Q: The target is a CENP-V/GFA domain-containing protein from Pseudomonadota.

Target sequence: MDITGACHCGNITWKAVANPDMVAICYCTDCQSFGSSAFQYAARIKREDFELTSGQLKAYGKLADSGNERYYSFCGDCGSGVHTSNVDGLGVLSVRLGGCHQKDALPPKLQIWCCSAPSWVSVESDIKLEKQG

Starting minibinder: SEELRRENEKLAKYIIKMLKEEAKDASDEEKQELMNFLELIMDGFDNEKDRREALEKFALVVFEADSAEDLVKKARKLKVEVAEAIVRSAKANQ

Co-folded model of the target and the binder:
Amino acid sequence: MDITGACHCGNITWKAVANPDMVAICYCTDCQSFGSSAFQYAARIKREDFELTSGQLKAYGKLADSGNERYYSFCGDCGSGVHTSNVDGLGVLSVRLGGCHQKDALPPKLQIWCCSAPSWVSVESDIKLEKQG
Amino acid sequence: SEELRRENEKLAKYIIKMLKEEAKDASDEEKQELMNFLELIMDGFDNEKDRREALEKFALVVFEADSAEDLVKKARKLKVEVAEAIVRSAKANQ
């Protein structure tokens, strides 16, 4: 599925190829904090299927508790998040769909880290995962 | 419960759907290995709660995989853990 998106100010534009079955909501606390939101709404997209079509991204790197680094890429002018990647950055991006022009066609199929979801959040999806040991 | 059984079947179907694309570049033998592992989860547990835990772990492995090679590697590691969990689950039900 071909998709396009932009940051709020329009300086960043991008295109990608998404698999609608790889669209998820994540409730992990890093996603909540970086997004200033109850959850992150994103698609897992291969790096070769994502192309920045205008602008330049700024990135913020953080070392996760697992020892893996994450890069949060955003528009340096308006602050809109665009994608998140692991430090190796070679395989797969979590592309944020808030700026996607086709988001009505991309309902989440999966919710992960539901143990961290605020109690007042109710989002429908076929699959919900707790991530408990 | 019957509801958890239905939810587990739904999650298994979703895992198959993800595998079609995420294991696309894996060998035919590796693709069959991944399907056999899902069958082990669906047939190997006697209770649905333990099956659900294994299904959720496998779903996350598939969803978060960075490549077909990464997927196969992590699935093999999880398979060892799941095989042990099946034995523990069977003992708890005796």
């Amino acid at each position: 599925m071909d998709i396009t998106g932009a940051c709020h100010c329009g300086n960043i534009t991008w295109k990608a190829v998404a698999n609608p079955d790889m669209v998820a909501i994540c409730y992990c606390t890093d996603c909540q904090s970086f997004g200033s939101s109850a959850f992150q709404y994103a698609a897992r997209i291969k790096r070769e299927d994502f192309e920045l079509t205008s602008g330049q991204l700024k990135a913020y790197g953080k070392l996760a508790d697992s020892g893996n680094e994450r890069y949060y890429s955003f528009c340096g002018d308006c602050g809109s998040g665009v994608h998140t990647s692991n430090v190796d950055g070679l395989g797969v991006l979590s592309v944020r769909l808030g700026g996607c022009h086709q988001k009505d066609a991309l309902p989440p199929k999966l919710q992960i880290w539901c143990c961290s979801a605020p109690s007042w959040v109710s989002v429908e999806s076929d699959i919900k995962l707790e991530k408990q040991g | 419960s019957e509801e958890l059984r239905r939810e587990n079947e739904k999650l298994a179907k979703y895992i198959i759907k993800m595998l079609k694309e995420e294991a696309k570049d894996a060998s035919d033998e590796e693709k069959q290995e991944l399907m056999n592992f899902l069958e082990l989860i669906m047939d190997g547990f006697d209770n649905e709660k333990d099956r659900r835990e294994a299904l959720e772990k496998f779903a996350l492995v598939v969803f978060e995989a960075d490549s077909a090679e990464d997927l196969v590697k992590k699935a093999r590691k999880l398979k060892v853990e799941v095989a042990e969990a099946i034995v523990r689950s069977a003992k708890a039900n005796q």

A: Every structure and outcome here is a computed prediction, with no measurements behind it.

Q: In the binder, Phe63 rests against the target's Met22, Ala24, Arg44 and Leu110, and its backbone, like Glu64's, hydrogen-bonds to Arg44. Lys17 touches target Asp21, and Glu21 grazes target Asn19. So if I introduce K17S+E21K+F63L+E64Q, does binding go down?

A: Yes, predicted binding drops steeply, and the binder has no reliable placement. Losing the aromatic ring may matter, but the four swaps can't be separated.

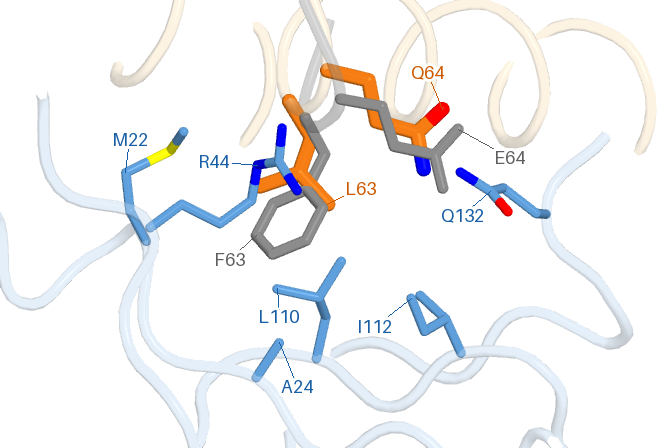
F63L+E64Q near target Met22, Ala24, Arg44 and Leu110, with old side chains gray, new ones orange and target residues blue. Only one of the repeated predictions is pictured each time, with dashes for its possible hydrogen bonds; only those that persist from model to model count as bonds in the text.

Q: Binder Lys24 sits in a loop, without lasting target contact. Does K24E sacrifice binding strength?

A: No, predicted strength is preserved. The glutamate only brushes target Lys46, apparently too lightly to help. The starting design remains the current lead.

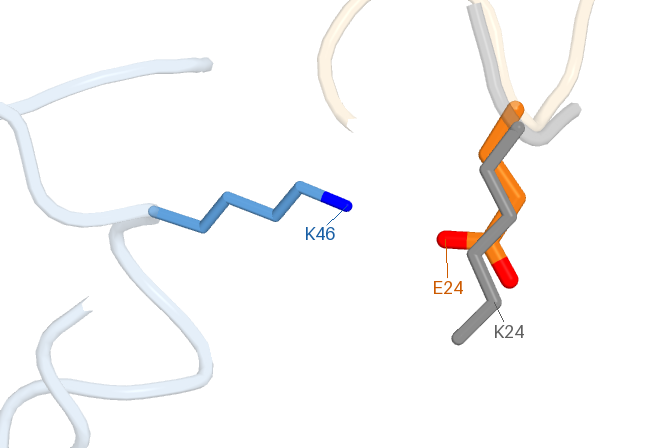
K24E beside target Lys46.

Q: Binder Lys10 contacts target Asp126 and Ile127; Tyr14 contacts target Asp21, Lys109, Leu110 and Ile127; Glu56 contacts target Leu129 and Glu130. Asp25 has no steady partner. Does K10I+Y14F+D25L+E56F improve recognition of the target?

A: No, modelled recognition worsens greatly, and no trustworthy complex emerges. Three swaps remove groups that hydrogen-bond to the target's backbone, which together may be costly.

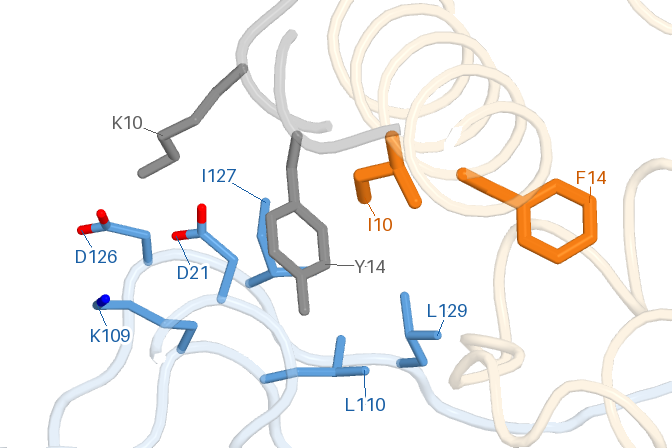
Y14F+K10I overlaid on the earlier pose, near target Asp21, Leu110, Asp126 and Ile127.

Q: Binder Leu11 lies against target Ile127 and Leu129, and Asp66 forms a salt bridge with target Arg44. Lys17 and Glu56 contact the target as before. Claim: L11E+K17Y+E56L+D66K and the current lead bind about equally. True or false?

A: False; the candidate is predicted to bind far worse, with no dependable pose. A charge among hydrophobic residues, a lost hydrogen bond and repulsion from Arg44 could all contribute.

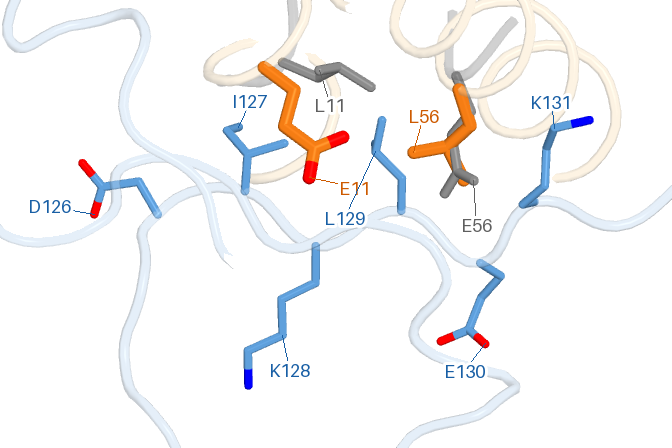
L11E+E56L overlaid on the earlier pose, near target Ile127, Leu129 and Glu130.

Q: Binder Tyr14, on helix 1, hydrogen-bonds to target Asp21's backbone and leans on Lys109, Leu110 and Ile127. Would ordering Y14Q give me a better binder?

A: No, an equivalent one is expected. Glutamine keeps the hydrogen bond and the Ile127 contact. Binder Glu21 gains contact with target Asn19, and Asp25 pairs with target Lys46, perhaps offsetting the lost ring.

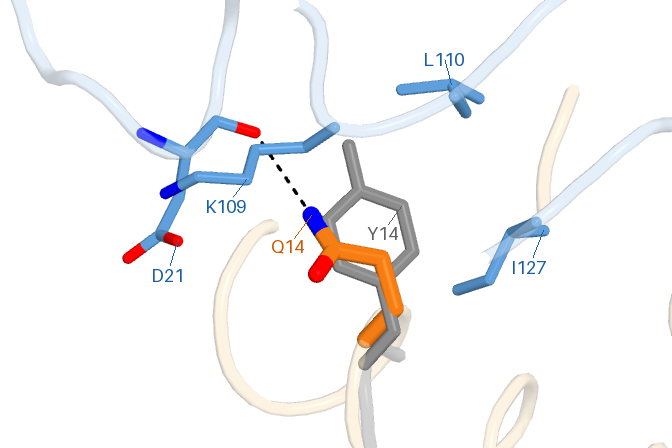
Y14Q among target Asp21, Lys109, Leu110 and Ile127.

Q: Back to binder Lys17 on target Asp21, Glu56 on Leu129, and Phe63 and Glu64 on Arg44. Up, down, or flat: binding after K17Y+E56D+F63W+E64R?

A: Down, in the prediction. Tyr17 hydrogen-bonds to target Asn19 and Asp21, Asp56 keeps the old contacts, and Trp63 adds target Val23. Arg64 meets target Trp113 but loses Arg44, whose salt bridge shifts from binder Asp66 to Glu22. That rearrangement may outweigh the gains.

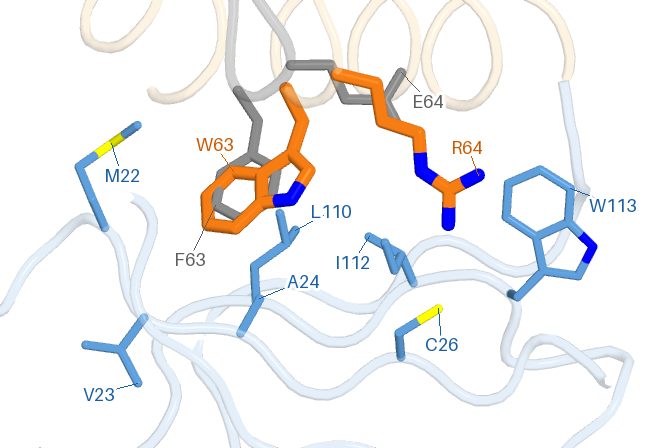
F63W+E64R near target Met22, Val23, Ala24 and Trp113.

Q: If I introduce K17A alone, trimming the lysine that touches target Asp21, does binding go down?

A: No, predicted binding holds steady. Alanine hardly reaches Asp21, while binder Asp66 gains a hydrogen bond to target Asn86. The lysine seems dispensable.

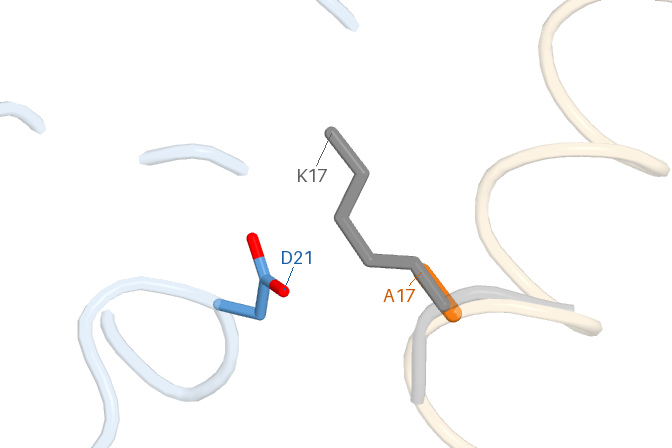
K17A beside target Asp21.

Q: Binder Phe63, on helix 3, nestles among target Met22, Ala24, Arg44 and Leu110. Does F63R sacrifice binding strength?

A: Yes, much of the predicted strength is lost, along with any convincing pose. This largely hydrophobic patch probably tolerates a positive charge poorly, especially beside Arg44.

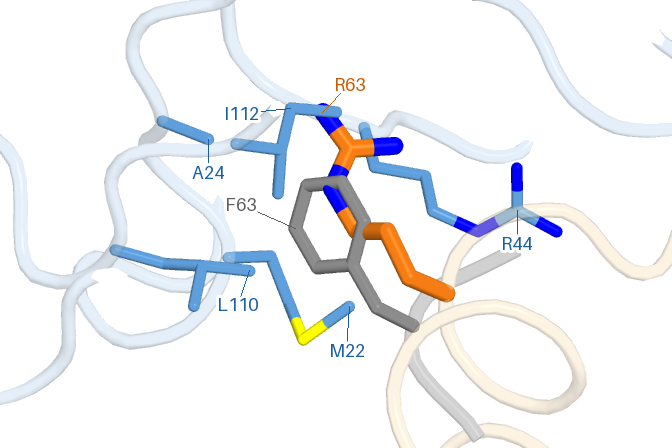
F63R near target Met22, Ala24, Arg44, Leu110 and Ile112.

Q: Binder Glu21, on helix 1, only skims target Asn19. Does E21F confer improved recognition?

A: Yes, modelled recognition improves. Phe21 lies against target Met22, Arg44, Ile45, Lys46 and Val92, with a backbone hydrogen bond to Lys46. Binder Asp66 also gains target Asn86 and Val92, while Lys17 leaves Asp21. The ring likely buries nonpolar surface that glutamate left unused. This becomes the current lead.

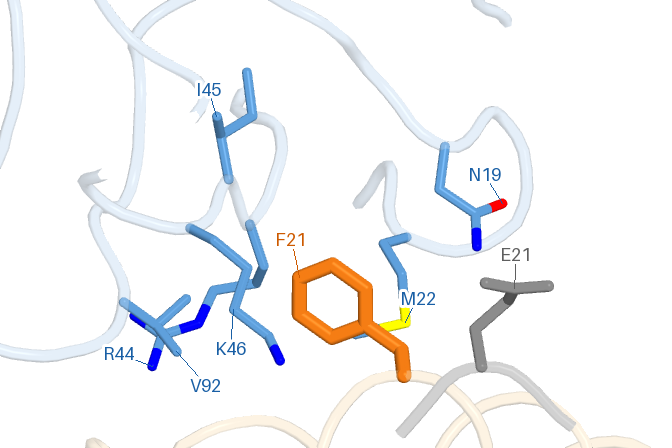
E21F among target Asn19, Met22, Arg44, Ile45, Lys46 and Val92.

Q: Binder Lys57, on helix 3, just grazes target Gly133. Claim: K57S and the current lead bind about equally. True or false?

A: True, as modelled. Binder Ser57, Glu53 and Glu56 settle against target Lys131, while Leu60 loses target Gln132, possibly an even trade.

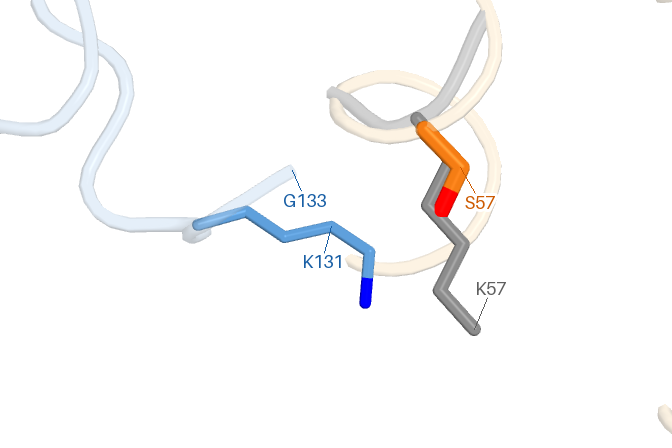
K57S near target Lys131 and Gly133.

Q: Binder Lys10 hydrogen-bonds to target Asp126's backbone and touches Ile127. Would ordering K10L give me a better binder?

A: No, the prediction is an equivalent binder. Leucine keeps the Ile127 contact without the hydrogen bond, suggesting that bond adds little.

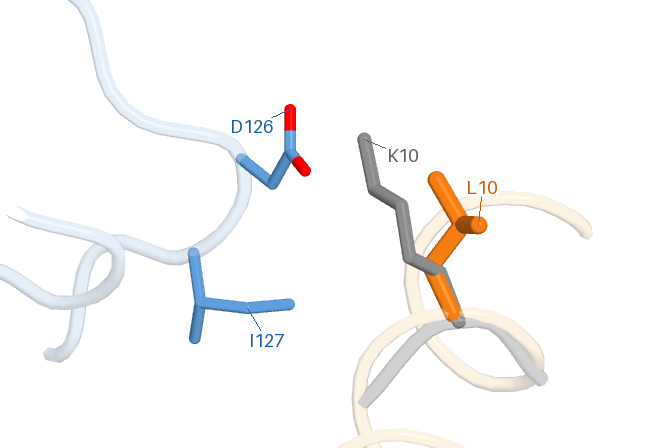
K10L beside target Asp126 and Ile127.

Q: With Phe21 in place, binder Tyr14 still touches target Asp21, Lys109, Leu110 and Ile127. Up, down, or flat: binding after Y14Q?

A: Flat again, as computed. Glutamine retains the Asp21 hydrogen bond and Ile127 contact, and binder Met18 now reaches target Leu110, perhaps standing in for the ring.

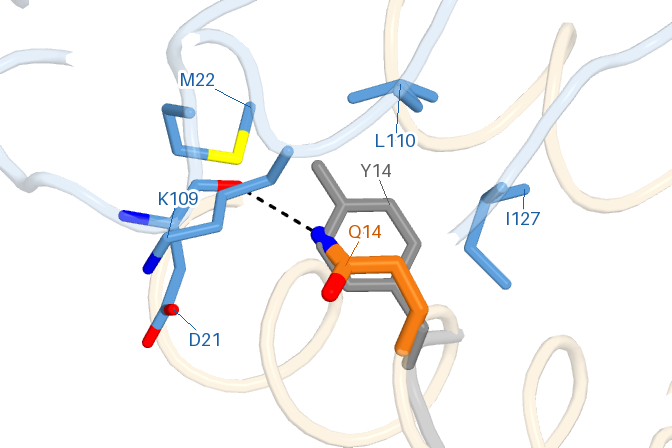
Y14Q near target Asp21, Met22, Leu110 and Ile127.

Q: And if I replace that same tyrosine using Y14K, does binding go down?

A: Yes, predicted binding drops. Lysine keeps the same partners as glutamine, so contacts alone don't explain it. Its charge may be unwelcome near target Lys109.

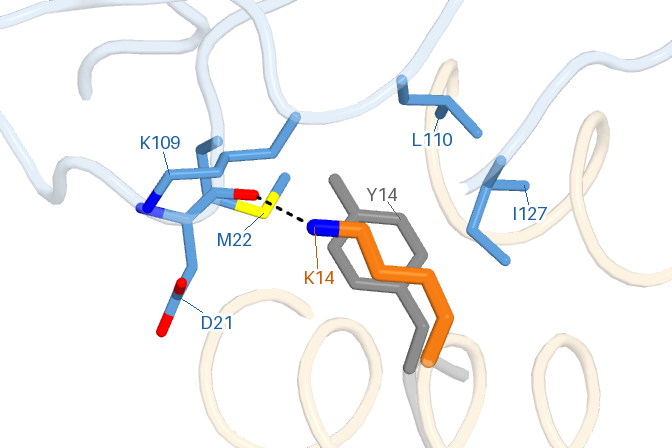
Y14K near target Asp21, Lys109, Leu110 and Ile127.

Q: Binder Ala65, in the loop after helix 3, hydrogen-bonds through its backbone to target Arg44. Does A65M sacrifice binding strength?

A: Yes, predicted strength suffers. Met65 loses that bond and scarcely meets Arg44. The larger side chain may push the loop out of position.

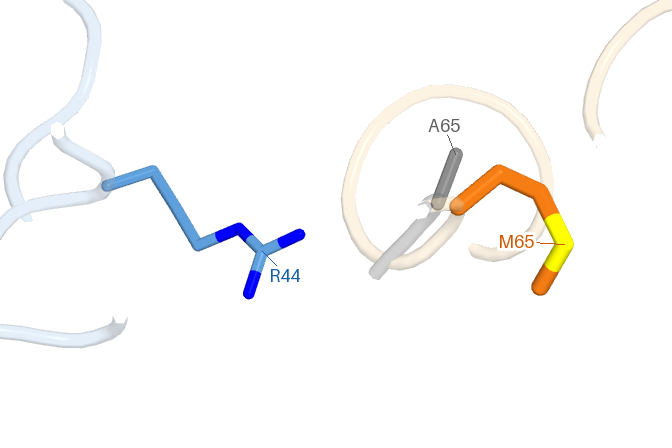
A65M beside target Arg44.

Q: Binder Leu4, Phe37 and Glu84 make no lasting target contact, while Phe63's patch now includes target Ile112. Does L4R+F37L+F63Y+E84R improve recognition?

A: No; modelled recognition is essentially unaffected. Tyr63 keeps all of phenylalanine's contacts, and the other three stay off the interface. The patch apparently accepts either ring.

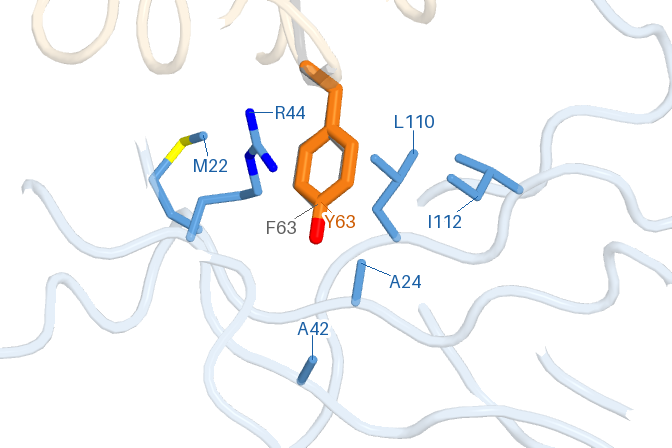
F63Y among target Met22, Ala24, Arg44, Leu110 and Ile112.

Q: Binder Glu22, on helix 1, rests on target Met22. Claim: E22M and the current lead bind about equally. True or false?

A: False; the candidate is predicted to bind better. The new methionine touches both Met22 and Val92 of the target, a nonpolar surface that likely suits it better than a carboxylate. The gain comes despite binder Asp66 losing its salt bridge to target Arg44, and binder Asp25 nearing the like-charged target Glu48. The current lead now carries E21F+E22M.

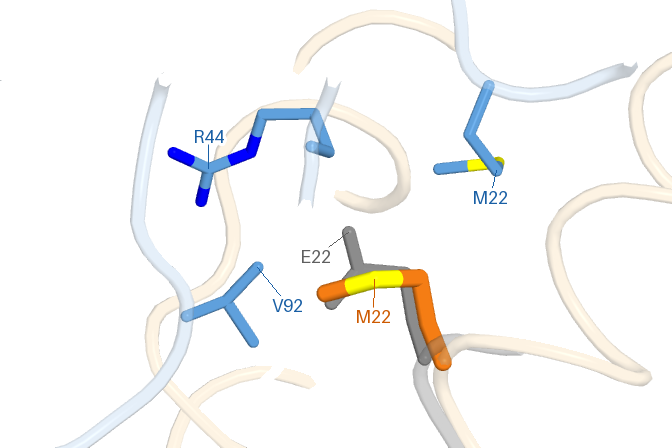
E22M near target Met22, Arg44 and Val92.

Q: Binder Lys13, on helix 1, has no steady target partner. Would ordering K13E give me a better binder?

A: No, an equivalent one is expected. Glu13 finds no partner either. Binder Lys10 loses its hydrogen bond to target Asp126, again at little apparent cost.

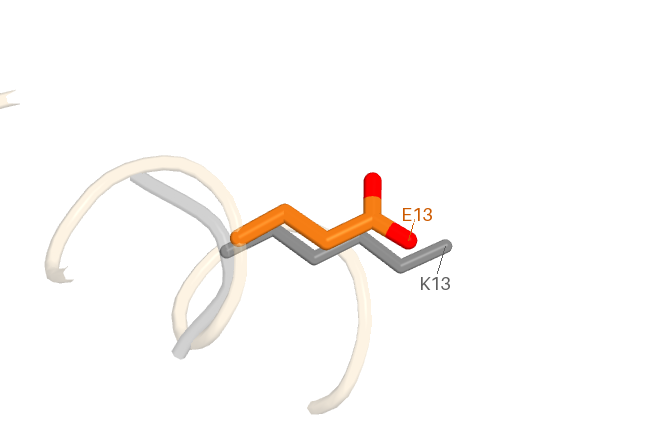
K13E, with no target residue near enough to draw.

Q: Binder Lys24 now brushes target Lys46, while Glu7, Lys49 and Lys73 lack steady contacts. Up, down, or flat: binding after E7R+K24E+K49E+K73R?

A: Up, in the prediction. Glu24 forms a salt bridge with target Lys46, and Glu49 another with target Lys131. Arg7 grazes target Glu130, and Arg73 stays clear. The charge pairs plausibly help, but no single swap can be credited, and K24E alone is neutral in the starting design. All four join the current lead.

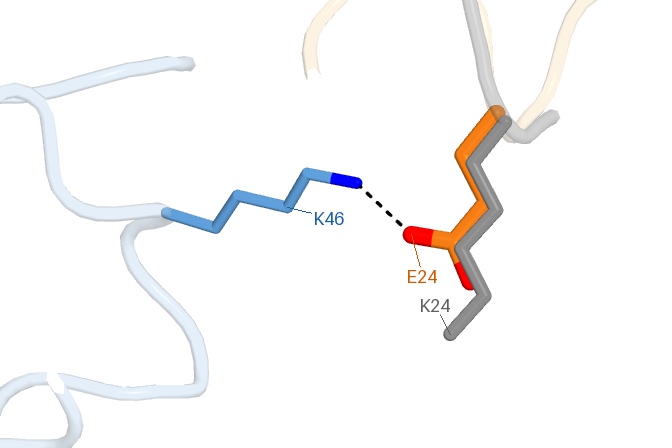
K24E next to target Lys46.

Q: Binder Lys10 touches target Asp126 and Ile127, Phe21 and Met22 cover the area around target Met22, and Leu60 meets target Ile112, Trp113 and Gln132. If I introduce K10N+F21D+M22V+L60D, does binding go down?

A: Yes, predicted binding drops sharply. Asn10 and Asp60 hardly reach the target. Binder Asp21 hydrogen-bonds to target Asn19 and touches Met22 but loses Arg44 and Lys46, while Val22 shifts to target Arg44. Shedding so much hydrophobic contact is the likely cause.

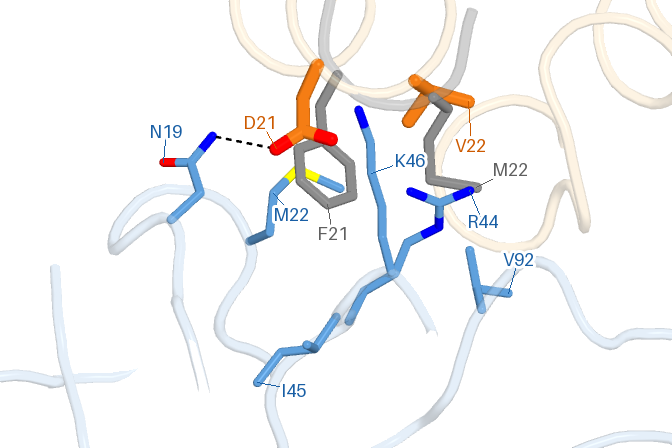
F21D+M22V near target Asn19, Met22, Arg44, Lys46 and Val92.

Q: Which design comes out best overall?

A: The one carrying E7R+E21F+E22M+K24E+K49E+K73R. It is predicted to bind far better than the start, with a confidently modelled interface.

Final sequence: SEELRRRNEKLAKYIIKMLKFMAEDASDEEKQELMNFLELIMDGFDNEEDRREALEKFALVVFEADSAEDLVRKARKLKVEVAEAIVRSAKANQ

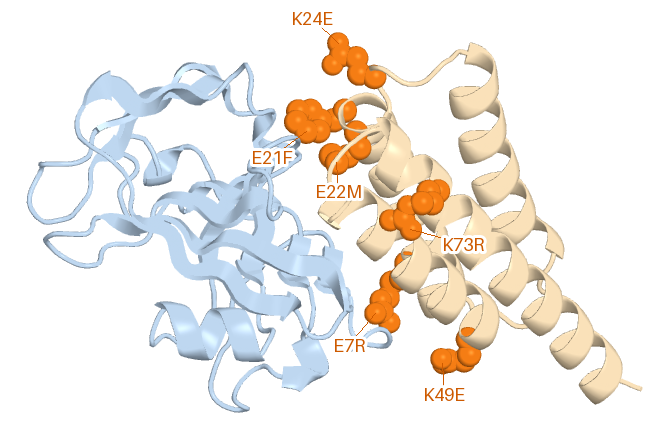
The final complex, target pale blue and binder pale orange, with side chains that differ from the start as orange spheres.

Q: What does this target want from a binder?

A: The predictions favor hydrophobic coverage around target Met22: phenylalanine at binder position 21, methionine at 22, and phenylalanine or tyrosine at 63. Binder Leu11 and Leu60 extend that coverage to target Ile127, Leu129 and Ile112, though neither is swapped alone.

They also favor an uncharged hydrogen-bond donor, tyrosine or glutamine, at binder position 14, and a small alanine at 65, whose backbone engages target Arg44. Binder Glu56 holds the target backbone from Glu130 to Gln132, and glutamates at 24 and 49 pair with target lysines, although their benefit appears only within a group of swaps. Binder positions 10, 13, 17 and 57 each tolerate a swap.

The predictions disfavor arginine at 63, lysine at 14, methionine at 65, and combinations that put acidic side chains in place of the interface's hydrophobic ones.